Scientist: The surface this antibody Fv covers is a mostly helical patch, with adjoining loops, on the mannitol repressor from Algoriphagus.

The target is: MGDKVDPLLELAVWGNLDRFSDYSLILLNGHVFLEKIIEIALKRMGDPDPEKLSFYSKVIRLKHLLGQSPHSDSIIYSLTELNRLRNKLAHEFKYDAKNGEFHSWSEHIHLNFEGEKYTKFTQRTKIVHAFSFLAINILEASNQE

The starting design is: VH: EVQLQESGPSLVKPSQTLSLTCSVTGDSPTSNLLSWIRKFPGNKLEYMGYISNGGRREYHPSLKSRISITRDTSKNQYYLQLNSVTTEDTATYYCARDGGVYWGQGTSVTVSS VL: DIVLTQSPATLSVTPGDSVSLSCRASQSKNVEIHWYQQKSHESPRLLIKYTSIKVSGIPSRFSGSGSGTDFTLSINSVETEDFGMYFCQQDTLDDNTFGGGTKLEIK

Predicted complex (target, then binder):
Amino acid sequence: MGDKVDPLLELAVWGNLDRFSDYSLILLNGHVFLEKIIEIALKRMGDPDPEKLSFYSKVIRLKHLLGQSPHSDSIIYSLTELNRLRNKLAHEFKYDAKNGEFHSWSEHIHLNFEGEKYTKFTQRTKIVHAFSFLAINILEASNQE
Amino acid sequence: EVQLQESGPSLVKPSQTLSLTCSVTGDSPTSNLLSWIRKFPGNKLEYMGYISNGGRREYHPSLKSRISITRDTSKNQYYLQLNSVTTEDTATYYCARDGGVYWGQGTSVTVSS
Amino acid sequence: DIVLTQSPATLSVTPGDSVSLSCRASQSKNVEIHWYQQKSHESPRLLIKYTSIKVSGIPSRFSGSGSGTDFTLSINSVETEDFGMYFCQQDTLDDNTFGGGTKLEIK
């Protein structure tokens, strides 16, 4: 089996998120899906049992396994920020997922990772594309180790 | 089985540089972080920093200006260098694999004139 | 820095007692606790990782629990070989720190 991202996995990531118009659902489901992507990456890199870890602990583990570069630092930053936004949504009574923070998160990803061919003109579709793009870059980074 | 052994001087004068070596054998394919941790008199532990297989280095903020962790992959040896030591750097120094899964025996270092 | 406060500083018990050692974090965000035992003249030994995951080969009498700011190492029916120092540790993206330790000693 090659180590490249499975095209069916990429389509499943995009398809699962593009169906939501509610930003809270995009954030919650995108977080769950990226958690699975991190688990796959950790397993490829030799971690025997990543499923037992919290999202944040998976990110720490990934950081330790990836080499130090601007690219890997951007992956770690983007995952950390996503987890922060998801936790705000889950625990803050007044948190609004349409706020500028979620958009800023997506803009960081578009600026720091190549390949914007799937970007649509709306704020929502930029956010959905950012999840797919981050997922692809996590999986590609796990193959270079 | 992973085994670690620290080596270096047991006595260093203030203002000098402390240099220690961690020799590692028996690594597995999943062995990654090499960390330096020290234990002060009074049983207080301090995480000094690590180097990963990818070359990532992170250091305790209080040590950042005077610490260096390096490696020689051909010898599977890791090095701690701590500049400008004071008596407050007197401690037992450990190297540890993968954040504490395996520890060396420790080496006692006294900083004294 | 995330400060980990361990209590009590010393815990005196008789073999056979069940005990709980406390580790309290100065903040609740993303903290997971690793627990170590250090017996006299030995290197630290990892017992529990990520709050509740027991390391392979560690006796069943050891367990970890907790969330938020409050974390506990439990030892059910202390044995004579269990006396020594116990340390908690956290490793966040910002910081890696140890608690001050709890000495478990014979009463």
């Amino acid at each position: 089996m090659g180590d490249k991202v499975d095209p069916l996995l990429e389509l499943a990531v995009w398809g699962n998120l593009d169906r939501f118009s509610d930003y809270s659902l995009i954030l919650l489901n995108g977080h769950v899906f990226l958690e699975k992507i991190i688990e796959i990456a950790l397993k490829r890199m030799g971690d025997p049992d990543p499923e037992k870890l919290s999202f944040y602990s998976k990110v720490i583990r990934l950081k330790h396994l990836l080499g130090q570069s601007p690219h890997s630092d951007s992956i770690i930053y983007s995952l950390t920020e996503l987890n922060r936004l998801r936790n705000k949504l889950a625990h803050e009574f007044k948190y609004d997922a349409k706020n500028g923070e979620f958009h800023s998160w997506s803009e960081h990803i578009h600026l720091n990772f190549e390949g914007e061919k799937y970007t649509k003109f709306t704020q929502r579709t930029k956010i959905v594309h950012a999840f797919s793009f981050l997922a692809i870059n996590i999986l590609e980074a796990s193959n270079q180790e | 089985e992973v085994q670690l052994q620290e080596s270096g001087p047991s006595l260093v004068k203030p203002s000098q540089t402390l240099s220690l070596t961690c020799s590692v054998t028996g690594d597995s394919p999943t062995s990654n972080l090499l960390s330096w941790i020290r234990k002060f008199p009074g049983n207080k532990l301090e995480y000094m920093g690590y180097i990963s297989n990818g070359g990532r280095r992170e250091y305790h903020p209080s040590l950042k200006s005077r610490i260096s962790i390096t490696r020689d992959t051909s010898k599977n040896q890791y090095y701690l260098q701590l500049n400008s030591v004071t008596t407050e750097d007197t401690a037992t120094y450990y190297c540890a694999r993968d954040g504490g899964v395996y520890w060396g025996q420790g080496t006692s270092v006294t900083v004294s004139s | 820095d995330i400060v980990l406060t361990q209590s009590p500083a010393t815990l005196s018990v008789t073999p056979g007692d069940s005990v709980s050692l406390s580790c309290r974090a100065s903040q609740s965000k993303n903290v997971e606790i690793h627990w170590y035992q250090q017996k006299s003249h030995e290197s630290p030994r990892l017992l529990i990782k990520y709050t509740s995951i027991k390391v392979s080969g560690i006796p069943s009498r050891f367990s970890g629990s907790g969330s938020g700011t409050d974390f506990t190492l439990s030892i059910n029916s202390v044995e004579t070989e269990d006396f020594g120092m116990y340390f908690c540790q956290q490793d966040t993206l910002d910081d890696n720190t140890f608690g001050g330790g709890t000495k478990l000693e014979i009463k």

Colleague: Every contact and binding call here comes from predicted structures, not from measurement. Numbering runs sequentially along each chain, without an antibody scheme, and each step builds on the best design so far.

Scientist: Evaluate the effect of heavy-chain L33H on affinity.

Colleague: Predicted affinity decreases sharply, so leucine stays. This CDR-H1 residue rests against target H64. A polar ring may suit that spot poorly, but the variant cannot be placed reliably, so its contacts are unknown.

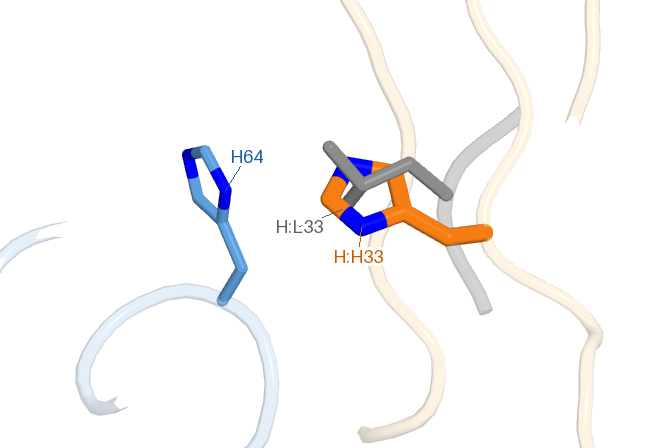
Heavy-chain L33H is laid onto the earlier pose beside target H64, with the old side chain gray, the new one orange and the target blue. Each close-up shows one of several predicted models, with close polar atoms joined by dashes; the text follows the consensus of the predictions, so the two can differ.

Scientist: What's the binding verdict on light-chain V31D with D91E?

Colleague: Favorable: much stronger predicted binding, and both carry forward. In CDR-L3, D91 only grazes target I60 and H64, whereas the longer glutamate lies against I60 and hydrogen-bonds to H64. Light-chain position 31 makes no lasting contact either way, but neighboring E32 gains hydrogen bonds to target S54 and S57. Extra reach plausibly helps, though neither change is tested alone.

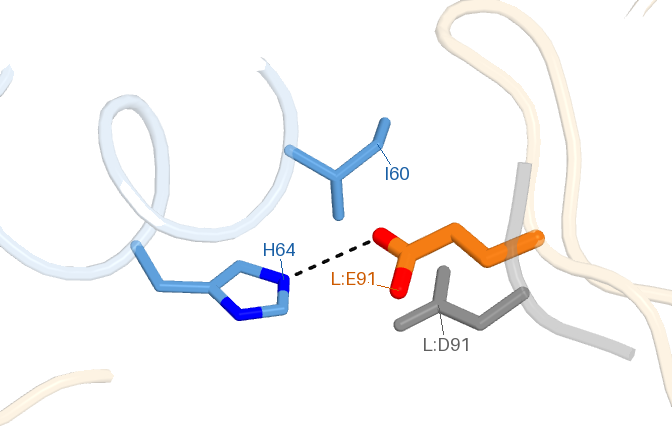
Light-chain D91E is shown with target I60 and H64.

Scientist: Can I order heavy-chain N53R without worrying about losing binding?

Colleague: Yes, binding is expected to hold steady. The CDR-H2 asparagine has no stable partner, while arginine reaches the backbone of target M45. That hydrogen bond brings no evident advantage, so asparagine stays.

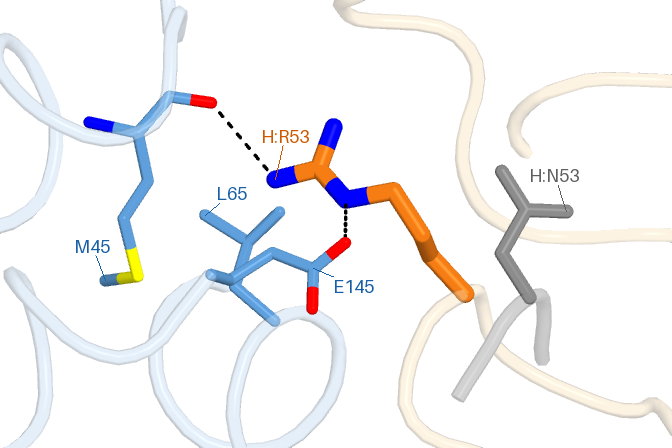
Heavy-chain N53R is shown with target M45, L65 and E145.

Scientist: Will light-chain K29L, Y50Q and T92G let the binder engage more strongly?

Colleague: No, far less strongly in the prediction, so they are dropped. In CDR-L2, Y50 covers target L53 and S57, while glutamine offers only a hydrogen bond to S57. Glycine loosens light-chain T92's contact with target Y56, and leucine loses K29's faint touch there. Reduced packing may explain the combined loss.

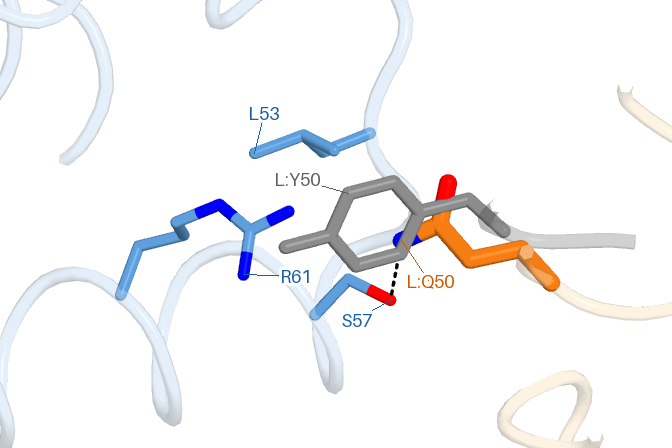
Light-chain Y50Q is shown with target L53, S57 and R61.

Scientist: Is the variant with heavy-chain N32T and R57K plus light-chain N30H the better binder?

Colleague: No, it is predicted worse and set aside. Heavy-chain position 32 trades a hydrogen bond to target H64's backbone for one to R61 and contact with L65. The other changed residues keep their partners, while light-chain E32 loses its bond to target S54's backbone. Those backbone bonds may be worth more than their replacements.

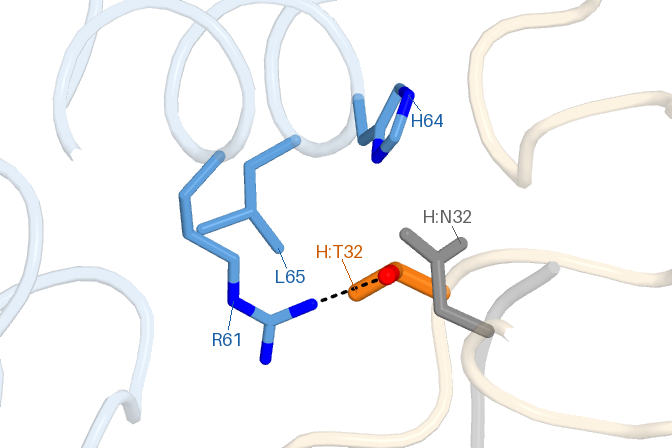
Heavy-chain N32T is shown with target R61, H64 and L65.

Scientist: Up, down, or flat: how does heavy-chain R56Y affect binding?

Colleague: Far down, by prediction, so arginine stays. From CDR-H2 it forms a salt bridge with target D73 and hydrogen-bonds to S72 and the backbones of K63 and G67. Tyrosine still bonds to S72 and D73, but loses the charge pairing and both backbone bonds, which likely accounts for the drop.

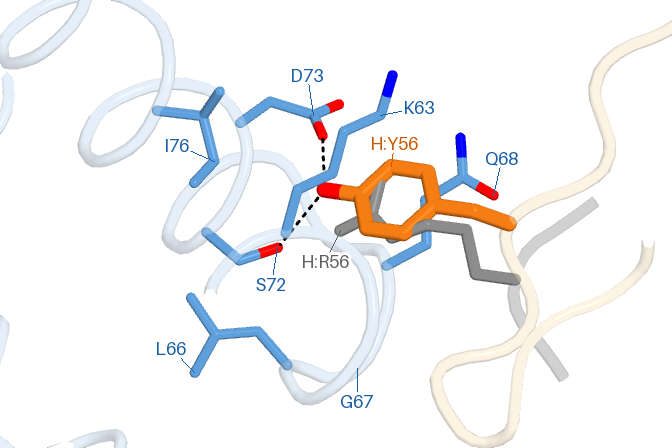
Heavy-chain R56Y is shown with target K63, G67, Q68, S72 and D73.

Scientist: Evaluate heavy-chain E58A together with light-chain E32Q.

Colleague: Computed affinity decreases greatly, and neither is kept. Alanine removes heavy-chain E58's salt bridge to target K63. In CDR-L1, glutamine merely brushes target S54 and S57, where glutamate makes hydrogen bonds. The lost charge pair is a plausible cause, but this step cannot separate the two.

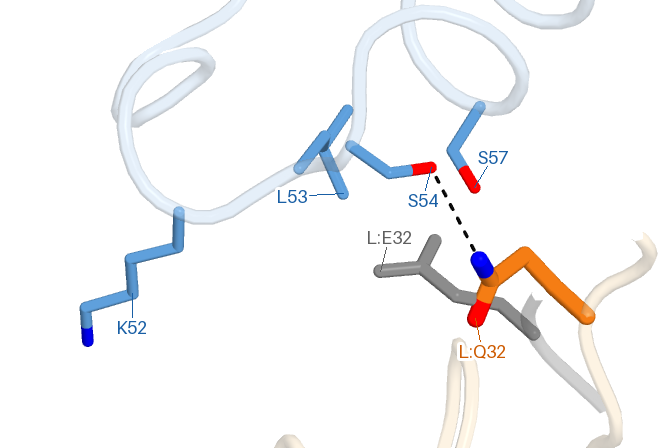
Light-chain E32Q is shown with target S54 and S57.

Scientist: What's the verdict on heavy-chain N32H with Y50A?

Colleague: Unfavorable: weaker modelled binding, so both are discarded. Histidine leans on target R61 and L65 instead of bonding to H64's backbone, and alanine removes the CDR-H2 ring that lies against H64. Heavy-chain R56 also loses bonds to target K63 and S72, so the cost may be spread around.

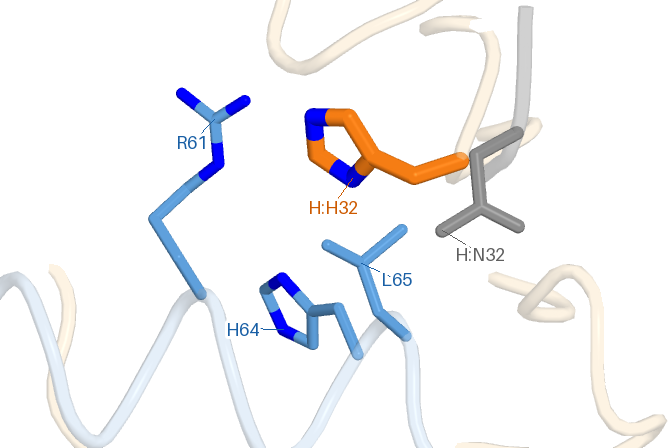
Heavy-chain N32H is shown with target R61, H64 and L65.

Scientist: Can I order heavy-chain E58D with light-chain E32K and L93A without losing binding?

Colleague: No, binding is expected to drop steeply, and none is kept. No trustworthy pose emerges, so only the old contacts offer clues. Aspartate may fall short of target K63, lysine reverses a charge beside target S54 and S57, and alanine removes CDR-L3 bulk against target K63 and T80.

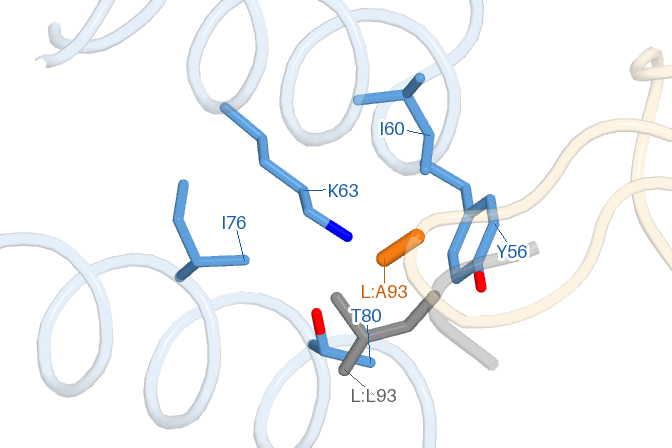
Light-chain L93A is laid onto the earlier pose beside target Y56, I60, K63, I76 and T80.

Scientist: Will heavy-chain S52N let the binder engage more strongly?

Colleague: Yes, more strongly as modelled, giving a new best design so far. The CDR-H2 serine hardly reaches target H64, while asparagine hydrogen-bonds to the backbones of H64 and L66. Heavy-chain R56 also gains a bond to target L66, although heavy-chain N32 loses its bond to H64. The longer amide seems suited to backbone exposed where the helix ends.

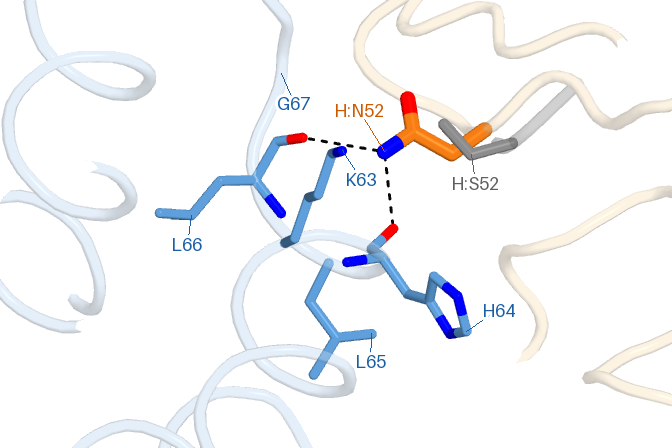
Heavy-chain S52N is shown with target H64, L65 and L66.

Scientist: Is the variant with heavy-chain N53R plus light-chain E32A and N96I the better binder?

Colleague: Yes, predicted better, and all three carry forward. Alanine gives up light-chain E32's hydrogen bonds to target S54 and S57, but light-chain D31 picks up S54's backbone. Heavy-chain N32 regains its bond to target H64, and heavy-chain R57's backbone bonds to target Q68. The other two changed positions have no steady contact before or after. Neighbors may settle more favorably, but no single change earns the credit.

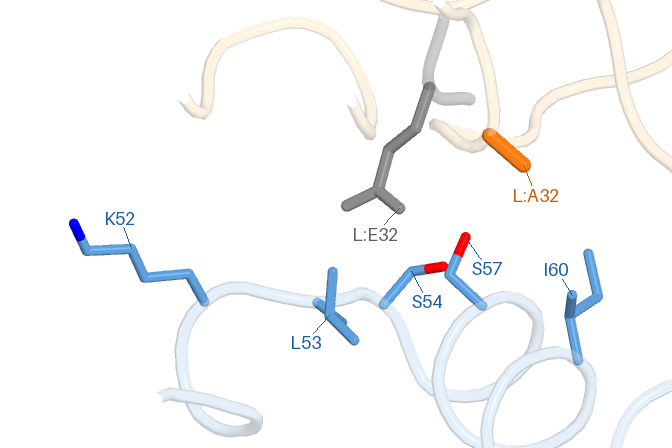
Light-chain E32A is shown with target S54, S57 and I60.

Scientist: Up, down, or flat for heavy-chain L33Y and G54F with light-chain L93F?

Colleague: Down in the prediction, so none stays. Heavy-chain Y33 still meets target H64, and heavy-chain F54 adds packing on target L65, L66, G67 and Q144. However, light-chain F93 loses leucine's fit against target Y56, V59, I60, K63 and T80. The rigid ring may fit poorly enough to outweigh the new contacts.

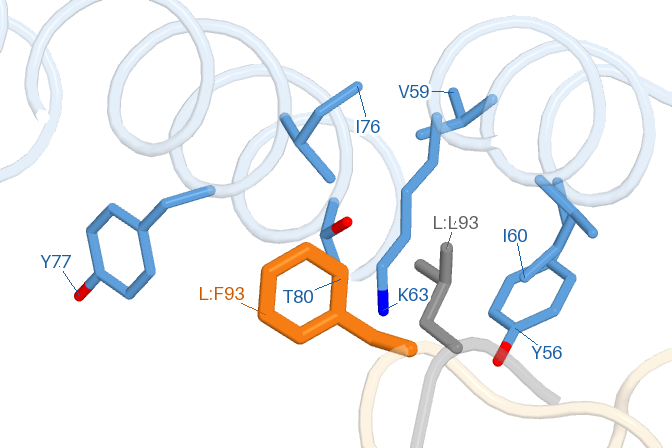
Light-chain L93F is shown with target Y56, V59, I60, K63 and T80.

Scientist: Evaluate the effect of heavy-chain L33A with Y50F.

Colleague: Predicted affinity decreases sharply, and both are rejected. Phenylalanine preserves tyrosine's contact with target H64, but alanine scarcely reaches it, and heavy-chain N32 loses its bond there. That suggests leucine's bulk matters, though the missing tyrosine hydroxyl could contribute.

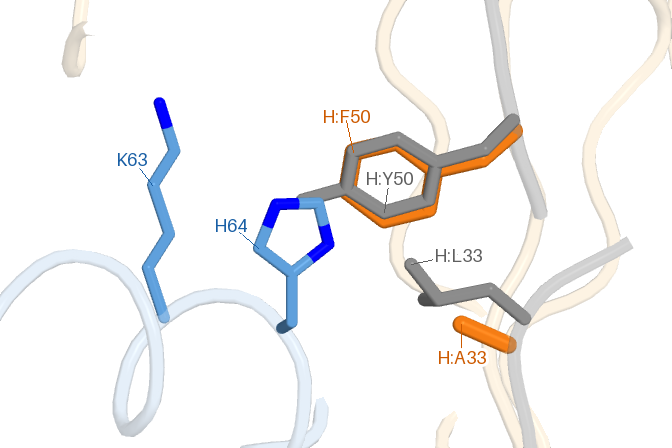
Heavy-chain Y50F and L33A are shown with target K63 and H64.

Scientist: What's the binding verdict on light-chain E91F?

Colleague: Unfavorable: much weaker computed binding, so glutamate remains. Phenylalanine touches target H64 but loses the hydrogen bond to it and the packing on I60. Contacts with target R61, G67 and Q68 also slip. The position appears to need a polar tip as well as reach.

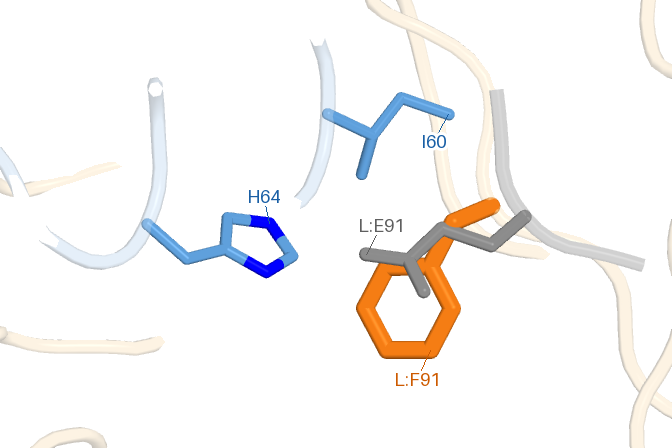
Light-chain E91F is shown with target I60 and H64.

Scientist: Can I order heavy-chain P29V with G99V without losing binding?

Colleague: No, binding is predicted to drop, so neither is adopted. Position 29 in CDR-H1 has no steady contact either way, and V99 in CDR-H3 only skims target H64. Heavy-chain R57 loses its bond to target Q68, but the contacts don't clearly explain the result.

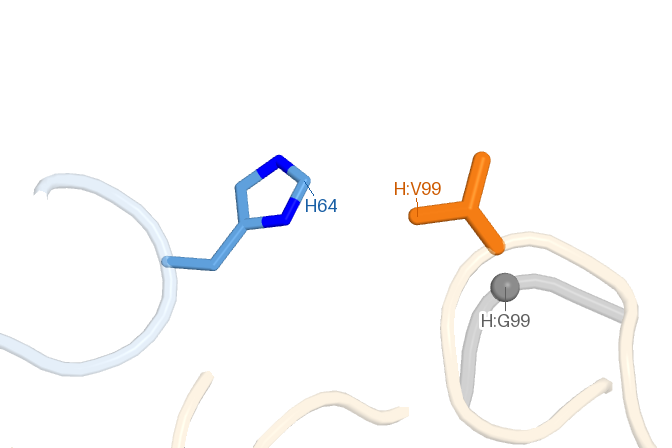
Heavy-chain G99V is shown with target H64.

Scientist: Which design is best overall?

Colleague: The one carrying heavy-chain S52N and N53R with light-chain V31D, E32A, D91E and N96I. It is predicted to bind far better than the start, with a confidently modelled interface.

Its sequence is: VH: EVQLQESGPSLVKPSQTLSLTCSVTGDSPTSNLLSWIRKFPGNKLEYMGYINRGGRREYHPSLKSRISITRDTSKNQYYLQLNSVTTEDTATYYCARDGGVYWGQGTSVTVSS VL: DIVLTQSPATLSVTPGDSVSLSCRASQSKNDAIHWYQQKSHESPRLLIKYTSIKVSGIPSRFSGSGSGTDFTLSINSVETEDFGMYFCQQETLDDITFGGGTKLEIK

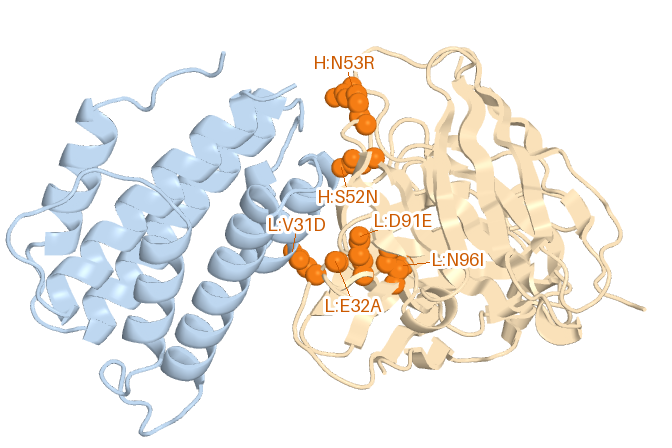
The final complex shows the target pale blue, the binder pale orange and side chains that differ from the start as orange spheres.

Scientist: What does this target want from a binder?

Colleague: The predictions favor surrounding target H64, with heavy-chain L33 and Y50 supplying packing, heavy-chain N32 and N52 offering amides to its backbone, and light-chain E91 reaching its side chain. Nearby, they favor complementary charges: heavy-chain R56 for target D73 and heavy-chain E58 for target K63.

Along the rest of the patch, they favor a branched aliphatic side chain at light-chain position 93, an aromatic at light-chain position 50 over target L53, S57 and R61, and a polar partner for target S54 and S57, here light-chain D31 beside a small A32.

They disfavor aromatic replacements for heavy-chain R56 or light-chain E91, and histidine for heavy-chain L33. Less certainly, because those changes come in groups, they disfavor trimming the packing residues or enlarging light-chain L93. An added contact alone does not ensure better predicted binding.